A leucine in a surface loop of profilin from Digenea sits where the heavy chain (HC) and light chain (LC) of an antibody Fv meet, touched by both. This profilin is the target, and the Fv is the binder. Every structure and binding effect described here is inferred by computation, and none has been measured.

Target sequence: MTTYPYYNPWEAHCRSLLENHHELEALCICDHENHILGAAYTRLEFENLSTVESYQVKPLVMLLGAAKPGKSSVYFLGDHYLVVHTDKESIAAKSGRKSLFLRTTSSLHIIGLNMESDGQGKHDGGKDAMCAIHDYFEAADF

Starting Fv: VH: QITLKESGPTLVKPTQTLTLTCTVSGFSLTHFNVHWIRQPPGKALEWLGVIVGDGQTGYNAAFMSRLTITKDNSKNQVVLTMNNMDPVDTATYYCARRNHQFAVFRYWGQGTLVTVSS VL: DIQMTQSPSSLSASVGDRVTITCKASQDIKKKLAWYQQKPGKAPKLLIYDAKRLLTGVPDRFSGSGYGTDFTFTISSLQPEDIATYFCQQGKELRVTFGQGTKLEIK

This is the structural model for those sequences.
Amino acid sequence: MTTYPYYNPWEAHCRSLLENHHELEALCICDHENHILGAAYTRLEFENLSTVESYQVKPLVMLLGAAKPGKSSVYFLGDHYLVVHTDKESIAAKSGRKSLFLRTTSSLHIIGLNMESDGQGKHDGGKDAMCAIHDYFEAADF
Amino acid sequence: QITLKESGPTLVKPTQTLTLTCTVSGFSLTHFNVHWIRQPPGKALEWLGVIVGDGQTGYNAAFMSRLTITKDNSKNQVVLTMNNMDPVDTATYYCARRNHQFAVFRYWGQGTLVTVSS
Amino acid sequence: DIQMTQSPSSLSASVGDRVTITCKASQDIKKKLAWYQQKPGKAPKLLIYDAKRLLTGVPDRFSGSGYGTDFTFTISSLQPEDIATYFCQQGKELRVTFGQGTKLEIK
């Protein structure tokens, strides 16, 4: 039995970006009304991102401009993340070995996830990848 | 939290129809595929079939003539119906959610032992 | 159908031993192989996917290797809590098939 997914251009973009930015292991893109445009993952642990809904994204987006590092936290897809860095355009947060990133462009919210293996740091690499992806979309007028 | 749980009768007589219900929580049946897998005592796991998000089904050819899988998305329930039970069908029956990308079963129900005996 | 043949069917080892289980596919399945642990009365628990990728939360004494038709599962230093039956599973075909299992016991 084969399941045929419907083609989603935003999902295809997420997949391509993950192929080029292996520091991230999941990516979700939504508009500024928190409508999910597309999502993809390369790590099994993040499979539930593929069906994320607007109400699950909204609490994370509401932290932009309001979060305080070390004090603010957010629940996302079964995990509680503590904010460790934020500015006007971005949030970086941790839950154990998992990292959660948000960056915003003029029209998009970009959500990224990765997970460290034992003794292998990925948080800063994930932050750098999020910056590159932000710039990719900004250059395309998104 | 993602869970699956099998329920239904644990004792069935030969020739009777088995009906098992898998109740899911923490995910939508419109987005994920649920499979039925059984395990006879001391034997290998045996794939029975799947119901996919849009309601299409797939069955193991060995069981196809007597197996039906249905679902009710609003009740979060997937139902296995297997006709004409025989003592060789004695097994633990599991429902499980398959990841389509890696073709693995990360989330399983606890299983229910169904005994087929006169 | 793709048949999965595991060996050995049972294995007895001491705590601290290196344990090796093999799985052979009847056709090339590339890296589409998973390993599961099953304790008595419990559902299978996924340990390894894509032949060698360890699921988070699984101790790193577990490992997998192989590509194509021949696959190996290893416990580098057996612990008492590792007593279980271990199964391989191919994911290449739509109809999933499982190995018959290897029952692992402590001497």
């Amino acid at each position: 039995m084969t399941t045929y997914p419907y083609y989603n251009p935003w999902e295809a973009h997420c997949r391509s970006l993950l192929e080029n930015h292996h520091e991230l292991e999941a990516l979700c893109i939504c508009d500024h009304e928190n409508h999910i445009l597309g999502a993809a993952y390369t790590r099994l642990e993040f499979e539930n991102l593929s069906t994320v809904e607007s109400y699950q994204v909204k609490p994370l987006v509401m932290l932009l401009g309001a979060a305080k590092p070390g004090k603010s936290s957010v629940y996302f897809l079964g995990d509680h993340y503590l904010v460790v860095h934020t500015d006007k355009e971005s949030i970086a947060a941790k839950s154990g070995r998992k990292s959660l990133f948000l960056r915003t462009t003029s029209s998009l919210h970009i959500i990224g996830l990765n997970m460290e293996s034992d003794g292998q740091g990925k948080h800063d690499g994930g932050k750098d990848a999020m910056c590159a992806i932000h710039d990719y979309f900004e250059a395309a007028d998104f | 939290q993602i869970t699956l749980k099998e329920s239904g009768p644990t004792l069935v007589k030969p020739t009777q129809t088995l009906t098992l219900t898998c109740t899911v929580s923490g995910f939508s049946l419109t987005h994920f595929n649920v499979h039925w897998i059984r395990q006879p005592p001391g034997k290998a796991l045996e794939w029975l079939g799947v119901i996919v998000g849009d309601g299409q089904t797939g069955y193991n050819a060995a069981f196809m003539s007597r197996l039906t899988i249905t679902k009710d998305n609003s009740k979060n329930q997937v139902v296995l119906t297997m006709n004409n039970m025989d003592p060789v069908d004695t097994a633990t029956y599991y429902c499980a959610r398959r990841n389509h990308q890696f073709a693995v079963f990360r989330y399983w129900g606890q299983g229910t032992l169904v005994t087929v005996s006169s | 159908d793709i048949q999965m043949t595991q060996s050995p069917s049972s294995l007895s080892a001491s705590v601290g031993d290196r344990v090796t289980i093999t799985c052979k596919a009847s056709q090339d399945i590339k890296k589409k192989l998973a390993w599961y642990q099953q304790k008595p009365g419990k559902a299978p628990k996924l340990l390894i996917y894509d032949a060698k990728r360890l699921l988070t939360g699984v101790p790193d004494r577990f490992s997998g290797s192989g590509y194509g038709t021949d696959f190996t599962f290893t416990i580098s230093s057996l612990q008492p809590e590792d007593i279980a039956t271990y199964f391989c599973q191919q994911g290449k075909e739509l109809r999933v098939t499982f190995g018959q299992g290897t029952k692992l016991e402590i001497k």

Numbering is sequential along each chain, with no antibody scheme applied. Binder residues carry HC or LC; all others belong to profilin. The leucine is Leu44, with Tyr41 on one side and the acidic Glu45 and Glu47 on the other. Each candidate is built from and compared with the parent, the best design so far.

## Candidate 1

Problem: HC Gln101 lies against Tyr41 and hydrogen-bonds to its backbone. HC Arg106 does likewise with Leu44 and forms a salt bridge with Glu47. What does HC Gln101Lys + HC Arg106Asp do?

Solution: Predicted binding is greatly reduced, and no reliable pose emerges. Aspartate may repel Glu47 where arginine attracted it, though the lysine could also contribute.

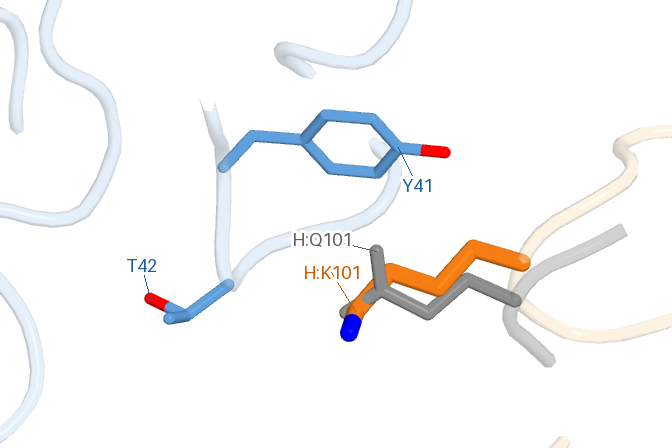
HC Gln101Lys beside Tyr41 and Thr42, with the old side chain gray, the new one orange and target residues blue. The close-ups each come from a single predicted structure, whose polar contacts are dashed; the text follows the consensus of the predictions, so the two can differ.

## Candidate 2

Problem: The framework residue LC Tyr49 rests on Leu44 and hydrogen-bonds to its backbone, while LC Leu94 in CDR-L3 grazes Met1. How does LC Tyr49Ser + LC Leu94Trp fare?

Solution: The pair is expected to hurt badly, leaving the Fv's placement uncertain. Serine is probably too short to reach Leu44, although the bulky tryptophan may share the blame.

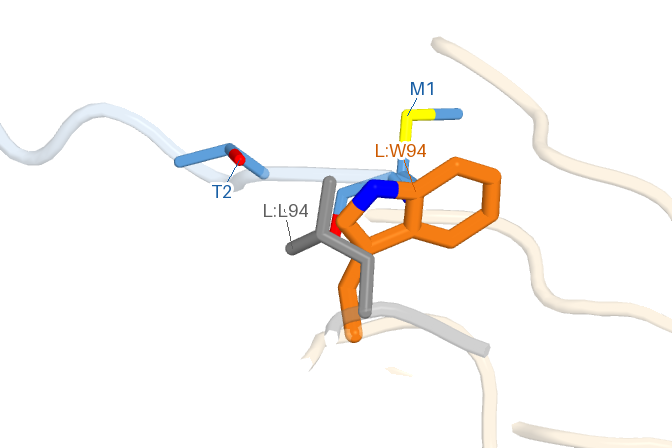
LC Leu94Trp near Met1 and Thr2, overlaid on the parent's pose.

## Candidate 3

Problem: In CDR-H3, HC His100 brushes Tyr41. Neither HC Ala103 nor LC Arg95 has a lasting target contact. What follows from HC His100Asn + HC Ala103Pro + LC Arg95Pro?

Solution: The set is predicted to be very damaging. No dependable complex forms, and the sparse original contacts do not explain why.

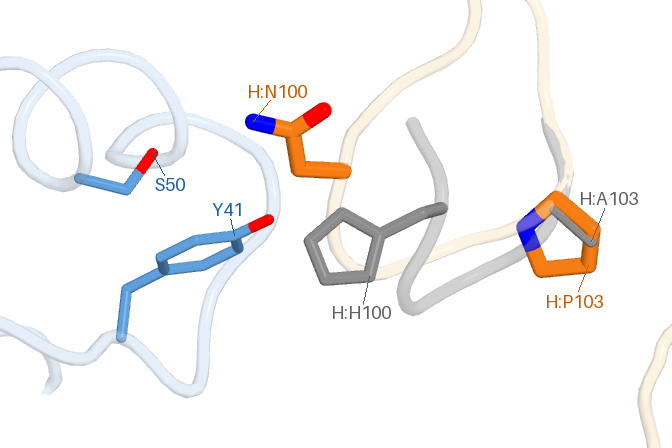
HC His100Asn + HC Ala103Pro near Tyr41 and Ser50, overlaid on the parent's pose.

## Candidate 4

Problem: HC Asn99 hydrogen-bonds to Tyr41 and Glu47 and touches Leu44. HC Arg106 pairs with Glu47, and HC Gly58 has no stable contact. What about HC Gly58Asn + HC Asn99Asp + HC Arg106Ala?

Solution: Predicted binding is sharply reduced, with no settled pose. Adding a negative charge while removing a positive one plausibly makes CDR-H3 a poor neighbour for Glu47.

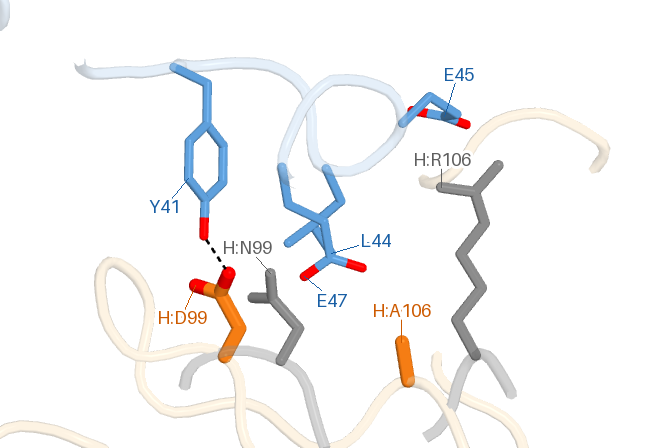
HC Asn99Asp + HC Arg106Ala with Tyr41, Leu44, Glu45 and Glu47.

## Candidate 5

Problem: LC Leu55 in CDR-L2 leans on Leu44 and Glu45. How does HC Gly58Val + HC Arg106Asp + LC Leu55Asn, which also alters the noncontacting glycine and the arginine at Glu47, compare?

Solution: It is expected to hurt severely, and the pose is unresolved. Likely causes are repulsion from Glu47 and less nonpolar cover for Leu44.

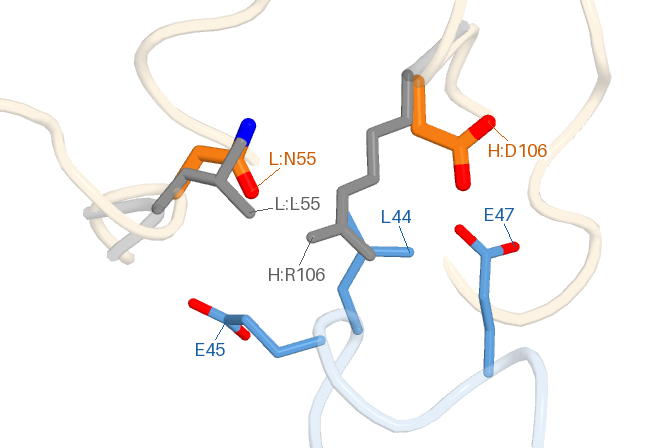
HC Arg106Asp + LC Leu55Asn near Leu44, Glu45 and Glu47, overlaid on the parent's pose.

## Candidate 6

Problem: HC Phe102 nestles against Tyr41, Thr42 and Leu44, while HC Gly58 lacks a regular partner. What is the effect of HC Gly58Phe + HC Phe102Tyr?

Solution: Predicted binding is reduced, without a trustworthy pose. Tyrosine's hydroxyl may be costly to bury, or replacing glycine may strain CDR-H2.

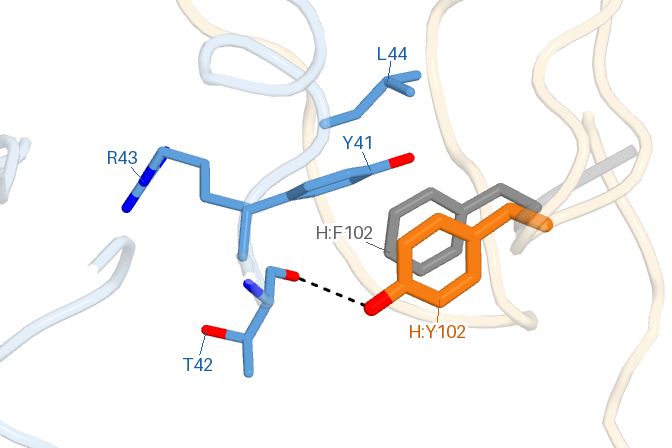
HC Phe102Tyr among Tyr41, Thr42, Arg43 and Leu44.

## Candidate 7

Problem: HC Arg98 makes no persistent target contact, and HC Gln101 holds the Tyr41 backbone. What happens with HC Arg98Ser + HC Gln101Ile?

Solution: Predicted binding is improved, and both replacements enter the parent. The isoleucine contacts Arg15 and Tyr41, HC His100 gains a hydrogen bond to Glu11, and HC Phe32 reaches Glu47. Hydrogen bonds from HC Arg97 to Asn48 and from HC Arg106 to Leu44 disappear. CDR-H3 seems to settle differently, and either replacement could be responsible.

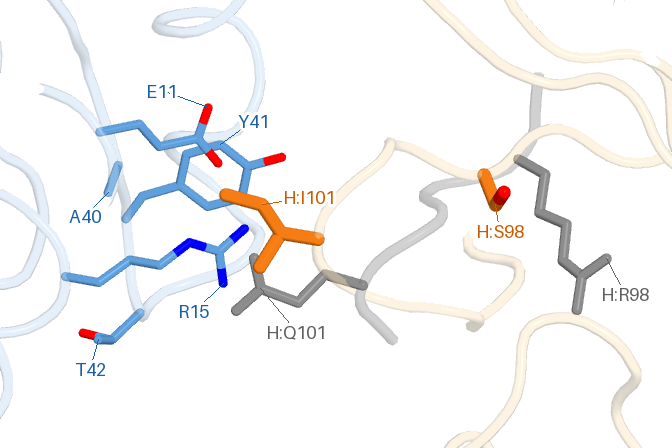
HC Arg98Ser + HC Gln101Ile with Glu11, Arg15, Ala40 and Tyr41.

## Candidate 8

Problem: HC Asn99 hydrogen-bonds to Tyr41 and Glu47, HC His100 bonds to Glu11, and HC Ile101 touches Arg15 and Tyr41. How does HC Asn99Thr + HC His100Thr + HC Ile101Lys fare?

Solution: The combination is predicted to be damaging. The pose shifts, keeping contact with Tyr41 but dropping those bonds to Glu47 and Glu11, which may explain the decline. Lysine also gives up the contact with Arg15, perhaps through charge repulsion.

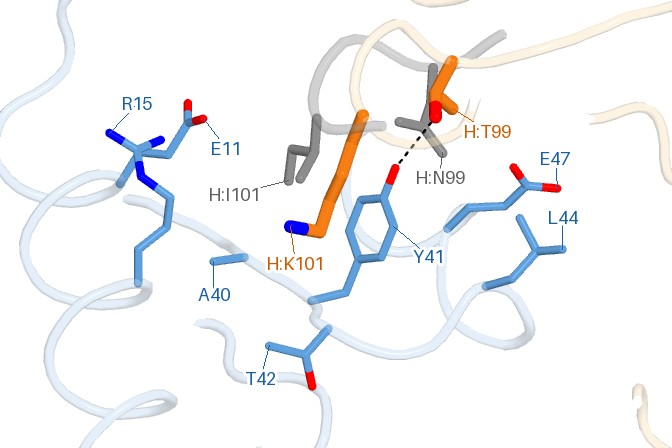
HC Asn99Thr + HC Ile101Lys with Glu11, Arg15, Tyr41 and Glu47.

## Candidate 9

Problem: LC Tyr49 holds Leu44. LC Arg53 forms a salt bridge with Glu25 and bonds to the Thr42 backbone, but lies near the like-charged Arg43. What does LC Tyr49Gln + LC Arg53Gln do?

Solution: Predicted binding is much reduced, and the Fv finds no clear position. Losing the ring and the salt bridge probably outweighs any relief from repulsion.

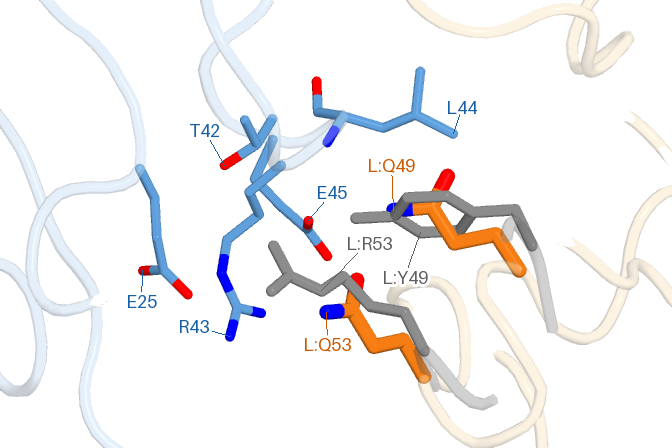
LC Tyr49Gln + LC Arg53Gln with Glu25, Thr42, Arg43 and Leu44.

## Candidate 10

Problem: HC Phe102 spans Tyr41, Thr42 and Leu44, whereas LC Arg95 has no consistent target partner. What comes of HC Phe102Leu + LC Arg95Pro?

Solution: This pair is expected to help and is carried forward. Leucine keeps only the Leu44 contact and proline adds none, so contacts do not explain the gain.

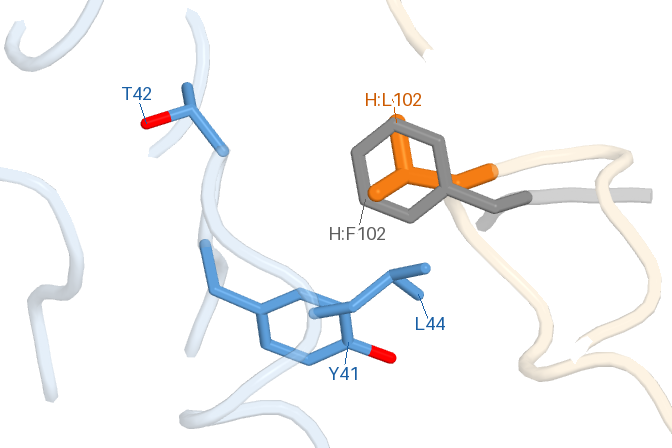
HC Phe102Leu beside Tyr41, Thr42 and Leu44.

## Candidate 11

Problem: HC His100 bonds to Glu11, and HC Ile101 now touches Glu11, Arg15, Ala40 and Tyr41. How does HC His100Asn + HC Ile101Gln compare?

Solution: Predicted binding is reduced. Asparagine bonds to Tyr41 in place of Glu11, while glutamine leaves Arg15 and bonds to the backbones of Ala39 and Tyr41. The new hydrogen bonds apparently fail to repay what is lost.

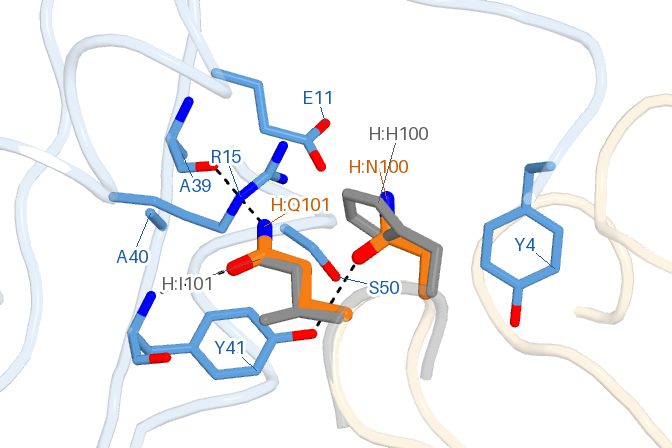
HC His100Asn + HC Ile101Gln with Glu11, Arg15, Ala39 and Tyr41.

## Candidate 12

Problem: In CDR-H2, HC Thr57 skims Met1 and HC Tyr59 has no sustained contact. What about HC Thr57Phe + HC Tyr59Phe?

Solution: These replacements are expected to hurt. Target contacts stay the same, so the cause may lie within the Fv, which loses two hydroxyl groups.

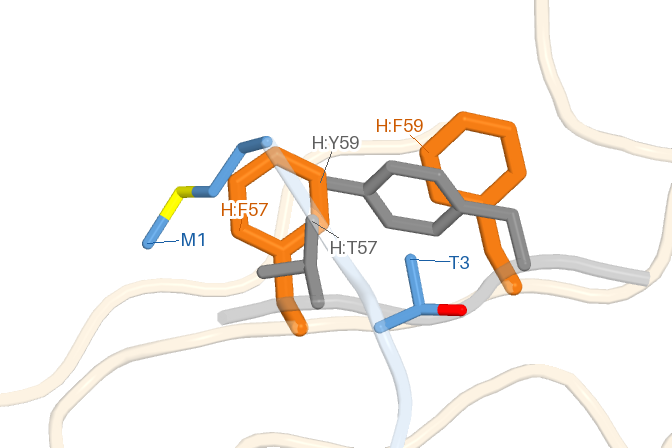
HC Thr57Phe + HC Tyr59Phe with Met1 and Thr3.

## Candidate 13

Problem: HC Ile101 meets Glu11, Arg15, Ala40 and Tyr41, HC Leu102 meets Leu44, and HC Ala103 has no firm contact. What follows from HC Ile101Gln + HC Leu102Phe + HC Ala103Pro?

Solution: The trio is predicted to be advantageous and joins the parent. Glutamine bonds to the Ala39 and Tyr41 backbones, phenylalanine regains Tyr41 and Thr42, and proline lies against Tyr4. HC Val52 reaches Pro5 and LC Leu94 reaches Thr3, although HC Asn99 loses its bond to Tyr41 and HC Val104 leaves Leu44.

A wider grip on profilin's N-terminal stretch may explain the gain. The same glutamine appears in candidate 11, suggesting that losing HC His100 is the trouble there.

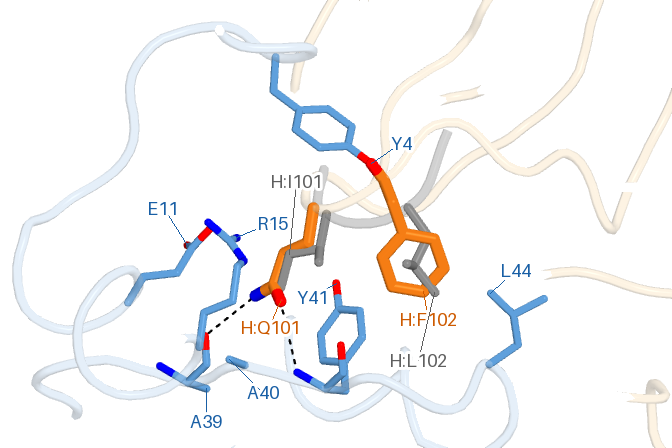
HC Ile101Gln + HC Leu102Phe with Tyr4, Ala39, Tyr41 and Leu44.

## Candidate 14

Problem: HC Gln101 bonds to the Ala39 and Tyr41 backbones. LC Tyr49 covers Arg43 and Leu44 and bonds to the latter's backbone. What does HC Gln101Phe + LC Tyr49Val do?

Solution: Predicted binding is heavily reduced, with no credible pose. Neither new side chain can form those hydrogen bonds, a likely reason for the loss.

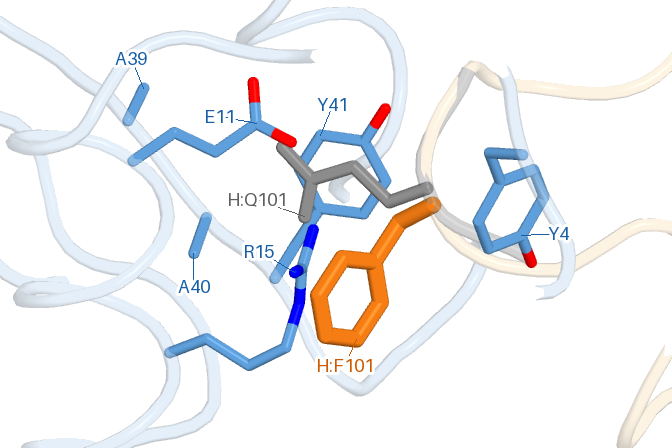
HC Gln101Phe near Glu11, Ala39, Ala40 and Tyr41, overlaid on the parent's pose.

## Candidate 15

Problem: HC Phe102 and LC Tyr49 both press on Leu44 and its neighbours. How does HC Phe102Tyr + LC Tyr49Arg fare?

Solution: Predicted binding is about unchanged, and the parent stays. The pose, however, is different: tyrosine touches Phe142, while arginine forms a salt bridge with Asp141 and a hydrogen bond to Ser106. The result therefore does not show that the Leu44 site tolerates either replacement.

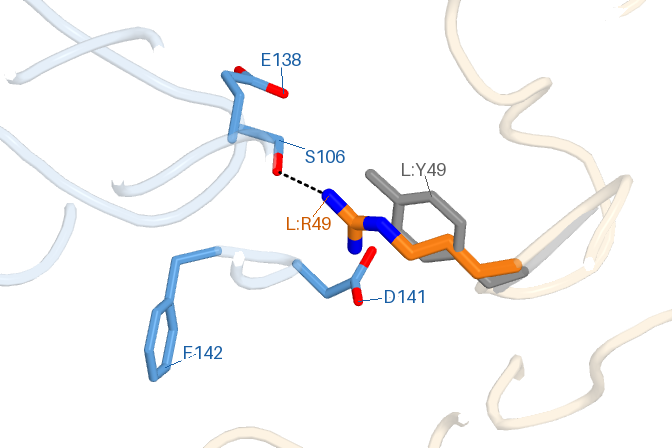
LC Tyr49Arg with Ser106, Asp141 and Phe142, the parent overlaid on the candidate's pose.

## Candidate 16

Problem: HC Asn99 bonds to Glu47, LC Thr56 bonds to Glu45 through both backbone and side chain, and LC Lys92 just reaches Thr3. What comes of HC Asn99Thr + LC Thr56Asn + LC Lys92Glu?

Solution: Together they are expected to hurt. Threonine bonds to Tyr41 instead of Glu47, asparagine keeps only the backbone bond to Glu45, and glutamate grazes Thr2. HC Pro103 also loses Tyr4. As in candidate 8, a looser hold on the target's glutamates is a plausible cause.

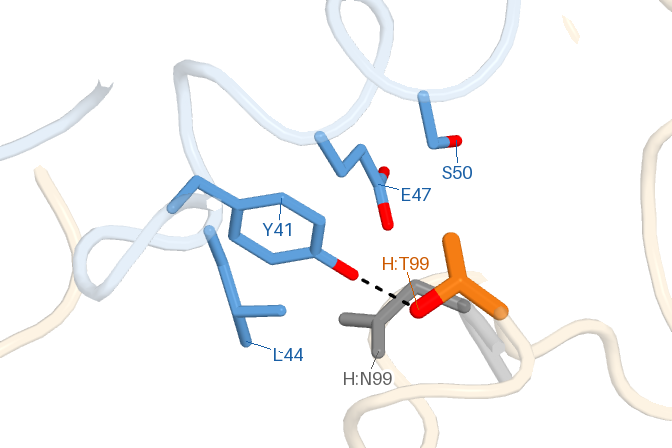
HC Asn99Thr with Tyr41, Leu44, Glu47 and Ser50.

## Candidate 17

Problem: HC Gln101 holds the Ala39 and Tyr41 backbones, while HC Arg106 now only brushes Leu44, Glu45 and Glu47. What is the effect of HC Gln101Tyr + HC Arg106Val?

Solution: The pair is predicted to be highly damaging, and no convincing pose remains. As in candidate 14, a ring may fit poorly where glutamine meets the backbone. The arginine's charge could also still matter near the glutamates.

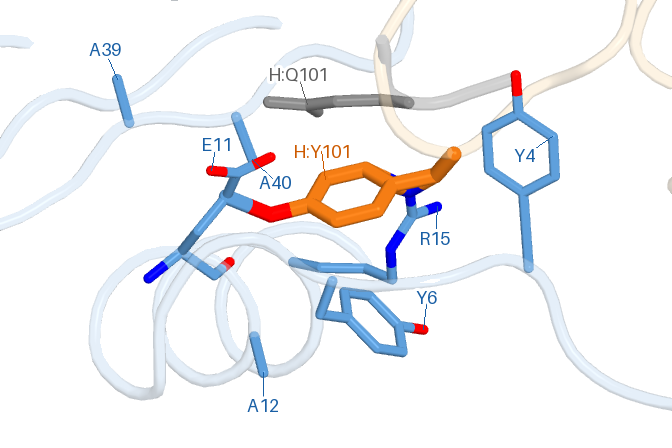
HC Gln101Tyr with Tyr4, Glu11, Arg15 and Ala39.

## The resulting design

Candidate 13 is the best overall, with predicted binding greatly improved over the start. It carries HC Arg98Ser + HC Ala103Pro + LC Arg95Pro, while HC Gln101 and HC Phe102 are back to their starting identities. Both prolines also occur in the poorly faring candidate 3, so a group's outcome cannot be assigned to each member.

Final Fv: VH: QITLKESGPTLVKPTQTLTLTCTVSGFSLTHFNVHWIRQPPGKALEWLGVIVGDGQTGYNAAFMSRLTITKDNSKNQVVLTMNNMDPVDTATYYCARSNHQFPVFRYWGQGTLVTVSS VL: DIQMTQSPSSLSASVGDRVTITCKASQDIKKKLAWYQQKPGKAPKLLIYDAKRLLTGVPDRFSGSGYGTDFTFTISSLQPEDIATYFCQQGKELPVTFGQGTKLEIK

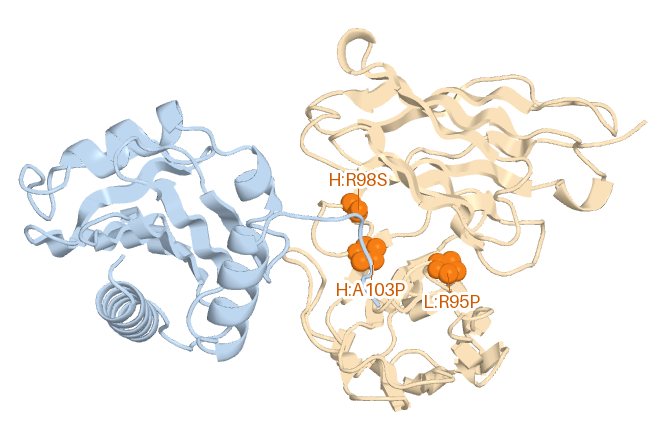
The whole final complex, with profilin pale blue, the Fv pale orange and side chains that differ from the start as orange spheres.

## What this profilin wants from a binder

The predictions favor nonpolar cover for Leu44, supplied by LC Tyr49, LC Leu55 and HC Phe102, where leucine also serves. Around it they favor hydrogen-bond donors or positive charges facing the glutamates: HC Arg97 and HC Asn99 at Glu47, HC His100 at Glu11, LC Thr56 at Glu45 and LC Arg53 at Glu25. HC Gln101 suits the backbone of Ala39 and Tyr41, though isoleucine works in another loop context. HC His31 and HC Phe32 cover Thr51, while HC Pro103, HC Val52 and LC Leu94 extend the packing toward the N-terminus.

Since every replacement is tested in company, the cautions are inferences. The predictions disfavor acidic side chains near Glu47, lysine or aromatic rings in place of HC Gln101, smaller residues in place of LC Tyr49, and giving up HC Asn99, HC His100 or HC Arg106.